Student: What is the target, and where does the binder sit?

Tutor: It is a BFN domain-containing protein. The site combines a largely nonpolar patch of strand, helix and loop with an acidic, phenylalanine-rich stretch near the C-terminus.

Student: Here is the target: MIEVEVVGVRIELPSNQPLVLLKEAHGERHLPIWIGTAEASAIALAQQHVVPPRPLTHDLLVSVVHSLGRQIVSATIVAVEDSVFYAQLGFDDGTTVESRASDALAVALRVNCRIWCADAVLEEAGVQLAEGSDGTEEGASAEEEETEMRRFREFLADVEPEDFDE

And the starting three-helix minibinder: QSFAERFVEAARPFERVARRRGRPEVDGYLVLARLSSEEYAEDGDEERVRAILKQVLKPLKELLQ

The two are predicted to dock like this:
């Protein structure tokens, strides 16, 4: 078992399909897992520490476990088969519960447990991201990016929380 | 079109810029805003989307000055 961390949620273009990107805690490999919008949102909420006005399904799941006197102590990606990832939640009494990888990750981020991945999963589906120079951006795109950053900063300066109520 | 939808549309070109410029915290908030807007289109929970976007706004302003 290899420890992994959630890097974040990404949206792949042109499909606009969300994925969660994991990285080896002590290595160079990444693991992209394609997920649904609701699960991607649950992961992003937990990672960004944004609290919805009412608990969502993953929040409720954690609350139910805790109210029954148990703790979730690990999330493990145990297998991959034809791009389907199988996971387990581990409990403080040594029991395990089968889960989709997306749900296990959403739960793990809420309870702050360690996330594990079987070596075979990383060998089959793991990728190495290219170590490009941080300074080797396309020259024309660097100026366009600076313009977009300035435009967005100016837009934000005029937005107030009350604007979302309209 | 709601202000929430206009906000997400205005932010969309910047999503890629934030990632390429090594601003993962900014990228994370923008991705969350976009996902929340897409969920609204599916189940119409406008109150949830508004509440999330209000929480996203302050950290974005702080991170971008």
């Amino acid at each position: 078992m290899i420890e992994v961390e959630v890097v974040g949620v990404r949206i792949e273009l042109p499909s606009n399909q969300p994925l969660v990107l994991l990285k080896e805690a002590h290595g160079e490999r990444h693991l992209p897992i394609w997920i649904g919008t609701a699960e991607a949102s649950a992961i992003a909420l937990a990672q960004q520490h944004v609290v919805p006005p009412r608990p969502l399904t993953h929040d409720l799941l954690v609350s139910v476990v805790h109210s029954l006197g148990r703790q979730i102590v690990s999330a493990t990606i145990v297998a991959v088969e034809d791009s389907v990832f199988y996971a387990q939640l581990g409990f403080d009494d040594g029991t395990t519960v089968e889960s989709r990888a997306s749900d296990a990750l959403a739960v793990a981020l809420r309870v702050n447990c360690r996330i594990w991945c079987a070596d075979a999963v990383l060998e089959e589906a793991g990728v190495q991201l290219a170590e490009g120079s941080d300074g080797t951006e396309e020259g024309a795109s660097a100026e366009e990016e600076e313009t977009e950053m300035r435009r967005f900063r100016e837009f934000l300066a005029d937005v107030e929380p009350e604007d979302f109520d309209e | 079109q709601s202000f929430a939808e206009r906000f997400v549309e205005a932010a969309r070109p910047f999503e890629r810029v934030a990632r390429r410029r090594g601003r993962p915290e900014v990228d994370g908030y923008l991705v969350l805003a976009r996902l929340s807007s897409e969920e609204y289109a599916e189940d119409g929970d406008e109150e949830r989307v508004r509440a999330i976007l209000k929480q996203v706004l302050k950290p974005l302003k702080e991170l971008l000055q």

Tutor: All the structures and binding outcomes we discuss come from computation, not measurement. Each design is compared with the reference, the best so far.

Student: What does E38Q do in binder helix 2?

Tutor: Predicted binding is unchanged. Glutamate grazes target T37, and glutamine only brushes I11, N16 and T37, so this peripheral charge seems unimportant.

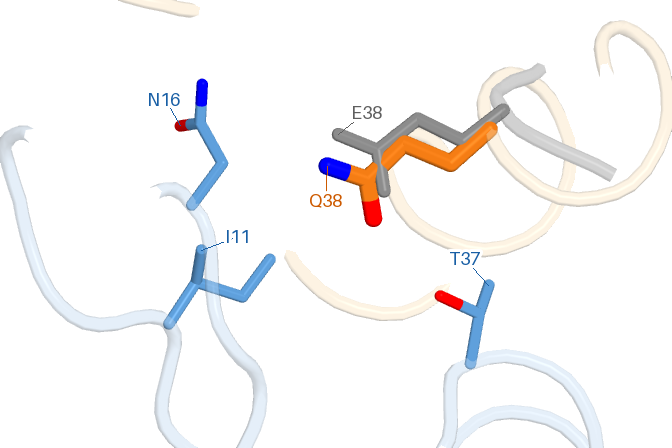
E38Q near target I11, N16 and T37, with the old side chain gray, the new orange and target residues blue. In every panel, a dashed line is a polar contact in that particular model; only those that persist from model to model count as bonds in the text.

Student: And R19V in helix 1 with K61Y in helix 3?

Tutor: A large predicted loss. Binder R19 sits near the like-charged target R10, while K61 hydrogen-bonds to the target backbone at L156 and V159. Tyrosine may fit poorly there, but the design has no reliable pose, and neither mutation is isolated.

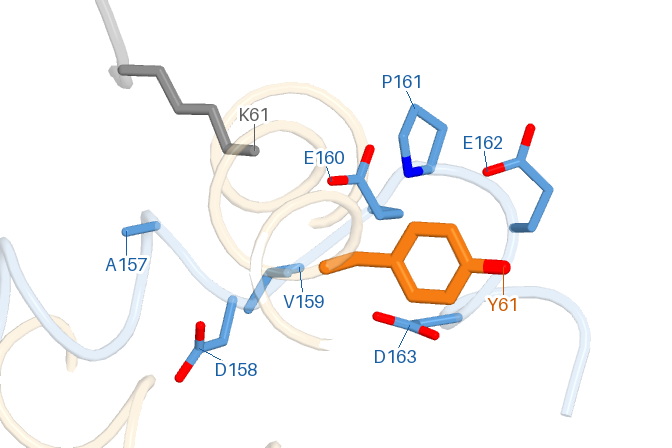
K61Y overlaid beside target A157 through D163.

Student: What about F3M in helix 1 with K61N?

Tutor: Expected affinity is similar. Methionine keeps phenylalanine's contacts with target V159, D163 and F164 and adds F155. Asparagine still touches target L156 but loses the backbone hydrogen bonds. The effects could cancel, or both be small.

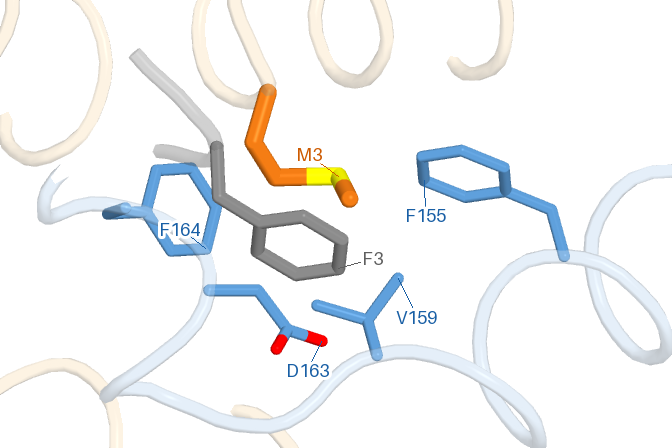
F3M with target F155, V159, D163 and F164.

Student: F7D, a turn further along?

Tutor: Predicted binding is greatly reduced, with no dependable pose. Phenylalanine nestles against target F155, L156 and F164. Aspartate probably sacrifices that packing and puts a charge among oily side chains.

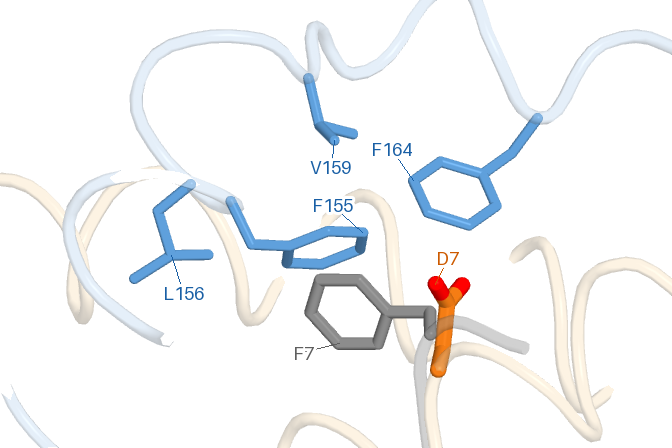
F7D with target F155, L156, V159 and F164.

Student: How do L32V and E38Q fare together in helix 2?

Tutor: Predicted binding is improved, making this the reference. E38Q alone is neutral, which points to L32V. Valine keeps leucine's contacts with target A44, L45 and Q48 but not V50, which binder Y29 now meets. The smaller side chain may let the helix settle better.

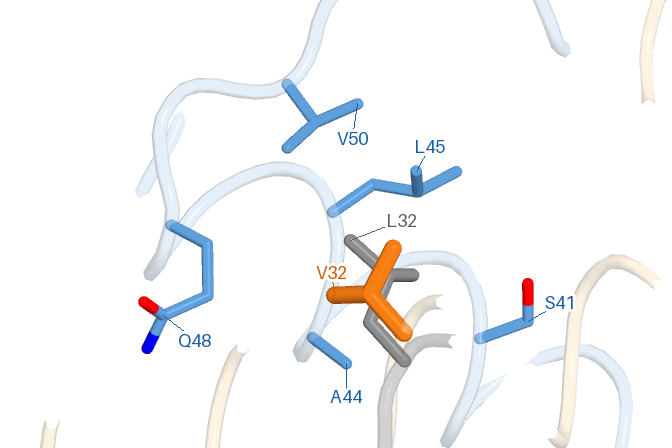
L32V with target A44, L45, Q48 and V50.

Student: What happens with V56E in helix 3?

Tutor: It is expected to reduce affinity sharply, and its placement is uncertain. Valine only skims target V50, but glutamate may be costly to shield from water in that nonpolar neighborhood.

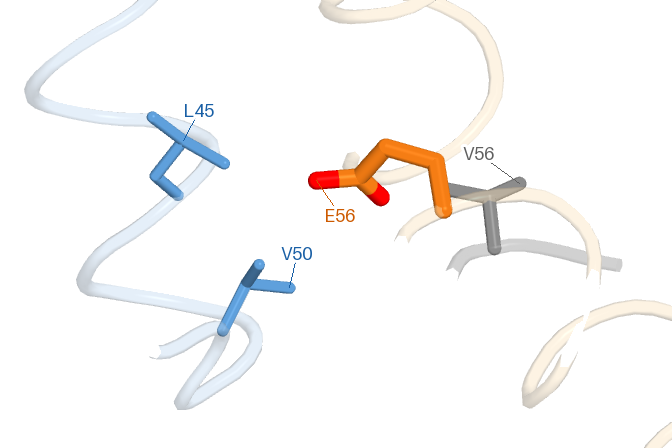
V56E with target L45 and V50.

Student: And R20Y in helix 1 with K61M?

Tutor: This design is predicted to bind far more weakly. Tyrosine trades a salt bridge to target E145 for a glancing contact with A140. Methionine rests against target L156 and A157 but cannot donate lysine's hydrogen bonds. Either polar loss could matter.

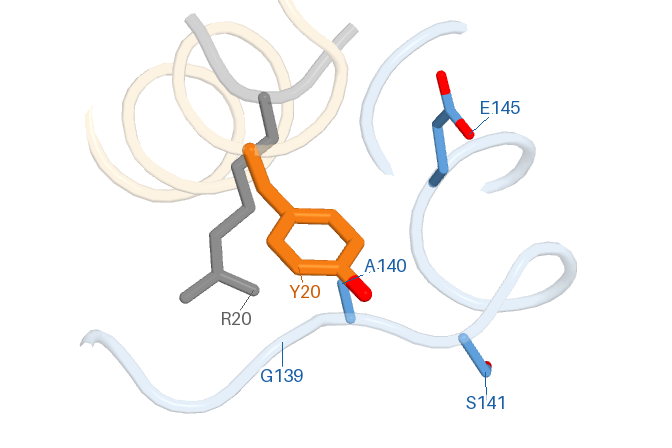
R20Y with target A140 and E145.

Student: Suppose K61M comes with R50L, also in helix 3?

Tutor: The predicted loss is large. Leucine keeps contact with target F164 but gives up arginine's salt bridge to D165, and K61's hydrogen bonds vanish again. Methionine 61 is a shared suspect, though it never appears alone.

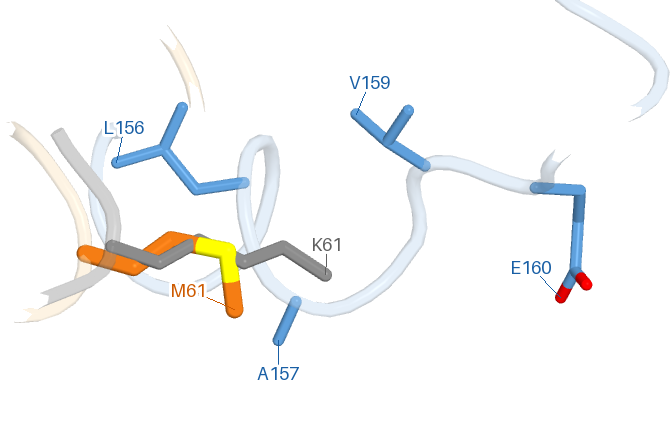
K61M with target L156, A157, V159 and E160.

Student: What about P13Y and R20L in helix 1?

Tutor: They are predicted to destabilize the complex greatly. Proline lies against target E148, whereas tyrosine finds no lasting partner, and leucine forfeits the salt bridge to target E145. This acidic stretch may prefer arginine, though the mutations cannot be separated.

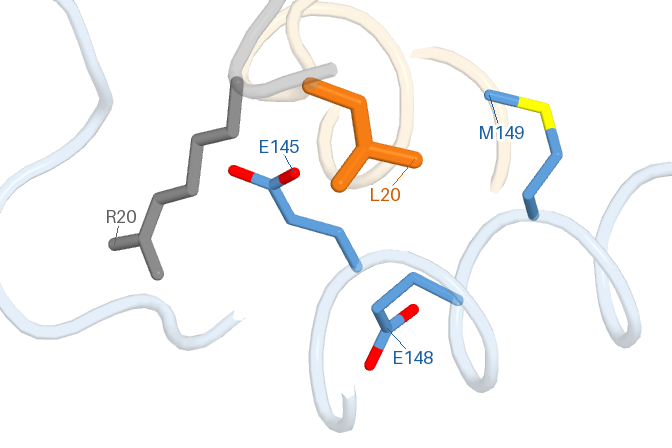
R20L overlaid beside target E145, E148 and M149.

Student: R23L, in the loop after helix 1?

Tutor: Predicted binding holds level, so the reference stays. Arginine has no steady target partner and leucine scarcely reaches target M149, apparently too little to matter.

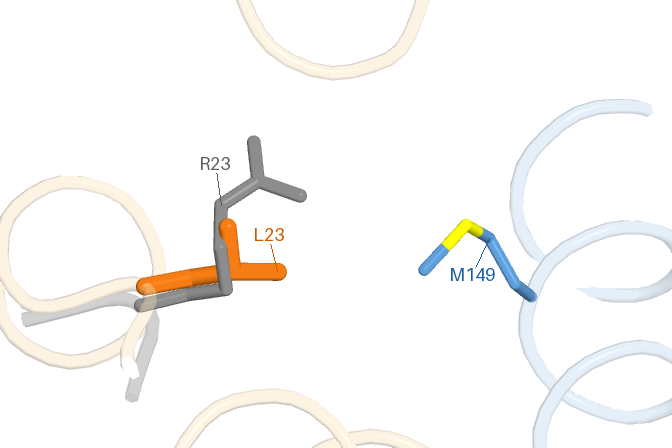
R23L with target M149.

Student: How about R34I in helix 2?

Tutor: A predicted gain, and it is carried forward. Both side chains lean on target I11, and arginine's hydrogen bond to N16 is lost. A compact hydrophobic residue probably suits I11 well enough to outweigh that bond. Binder A10 also gains contact with target F152.

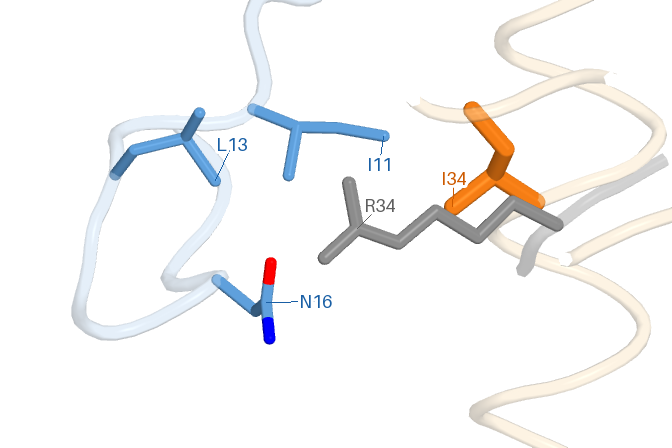
R34I with target I11, L13 and N16.

Student: And R23L together with S37Y in helix 2?

Tutor: The pair is expected to enhance affinity, and both join the reference. Leucine again grazes target M149, while neither serine nor tyrosine steadily touches the target. R23L's neutrality on the earlier reference suggests tyrosine contributes, but the direct contacts don't explain how.

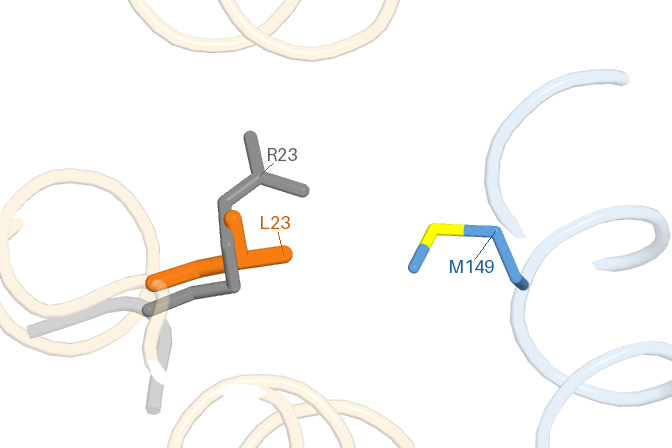
R23L beside target M149.

Student: What do A10M and R21H do in helix 1?

Tutor: Predicted binding is unchanged, so neither is kept. Methionine retains alanine's contacts with target F152 and F155 and adds R151. Histidine exchanges a salt bridge to target E146 for a hydrogen bond to E145 and contact with M149. Extra contacts need not bring a predicted gain.

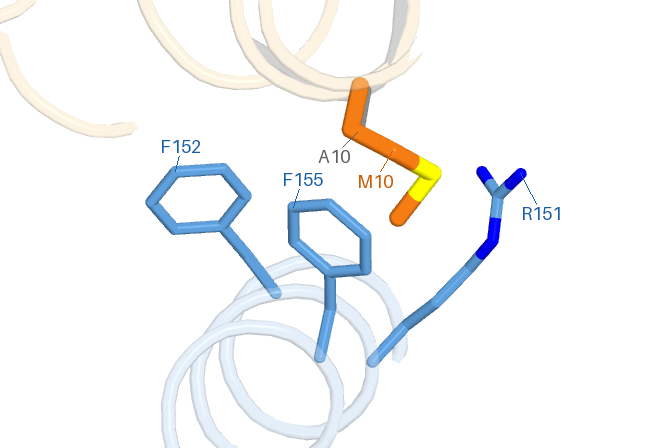
A10M with target R151, F152 and F155.

Student: R16M with R19M, on the same helix?

Tutor: Expected affinity barely moves, and the reference stands. Position 16 still meets target L13, and position 19 target R10. Removing binder R19's charge ends both its repulsion with R10 and its salt bridge to target D134, plausibly an even trade.

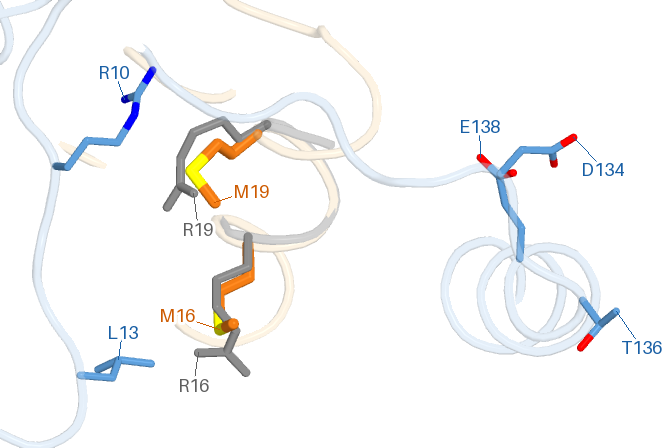
R16M and R19M with target R10, L13 and D134.

Student: And L35V in helix 2?

Tutor: There is no clear predicted gain or loss, so leucine stays. Valine reaches the same target residues, I11, A40 and S41, suggesting either size serves.

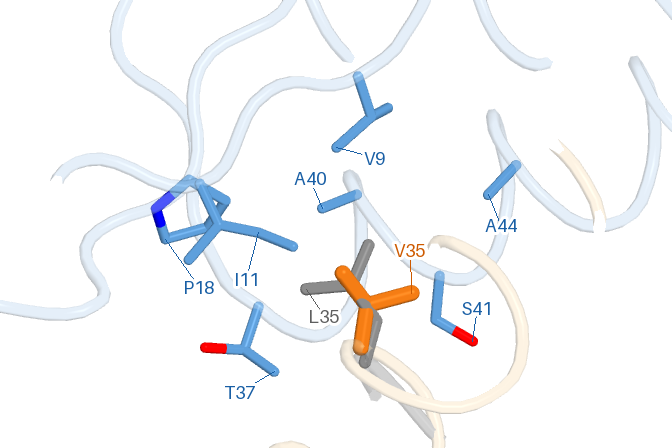
L35V with target I11, A40 and S41.

Student: What about Q38S in helix 2 with V56W in helix 3?

Tutor: Predicted binding is much reduced. In this reference, glutamine hydrogen-bonds to the backbone of target N16, whereas serine merely brushes T37. Tryptophan presses on target V50 more than valine does, but binder D27 loses its salt bridge to target R10, and binder Y29 leaves target Q48. The added bulk may shift the interface, though either mutation could be responsible.

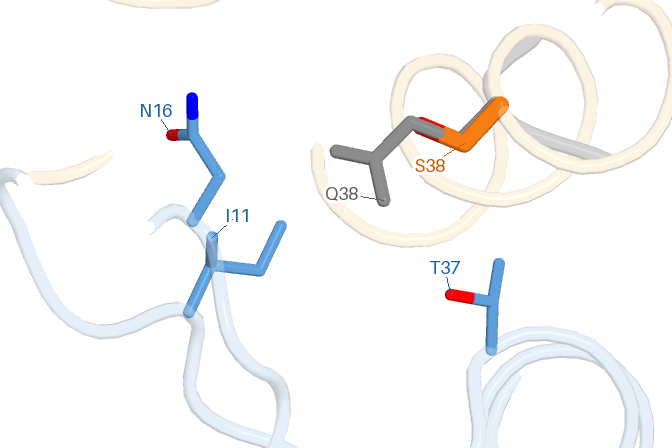
Q38S with target I11, N16 and T37.

Student: Which design is best overall?

Tutor: The one carrying R23L, L32V, R34I, S37Y and E38Q, predicted to bind far more tightly than the start: QSFAERFVEAARPFERVARRRGLPEVDGYLVVAILSYQEYAEDGDEERVRAILKQVLKPLKELLQ

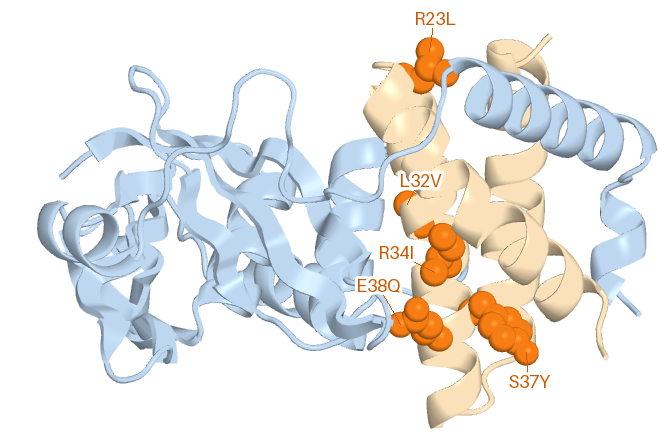
The whole complex, with the target pale blue, the binder pale orange and side chains that differ from the start as orange spheres.

Student: So what does this target want from a binder?

Tutor: The predictions favor two hydrophobic surfaces. On binder helix 1, aromatic F7 and F14, with phenylalanine or perhaps methionine at 3, cover target F152, F155 and F164. On helix 2, compact aliphatic residues suit the patch around target I11, A40 and L45: valine at 32, isoleucine at 34, and leucine or valine at 35. Binder L23 and Y37 are favored together, for unclear reasons.

Around that core, the predictions favor keeping binder R20 and R50 near the acidic stretch, and a hydrogen-bond donor at 61 for the target backbone, although that evidence comes from paired mutations. They argue against acidic residues at binder positions 7 and 56 and, more tentatively, against a bulky ring at 56.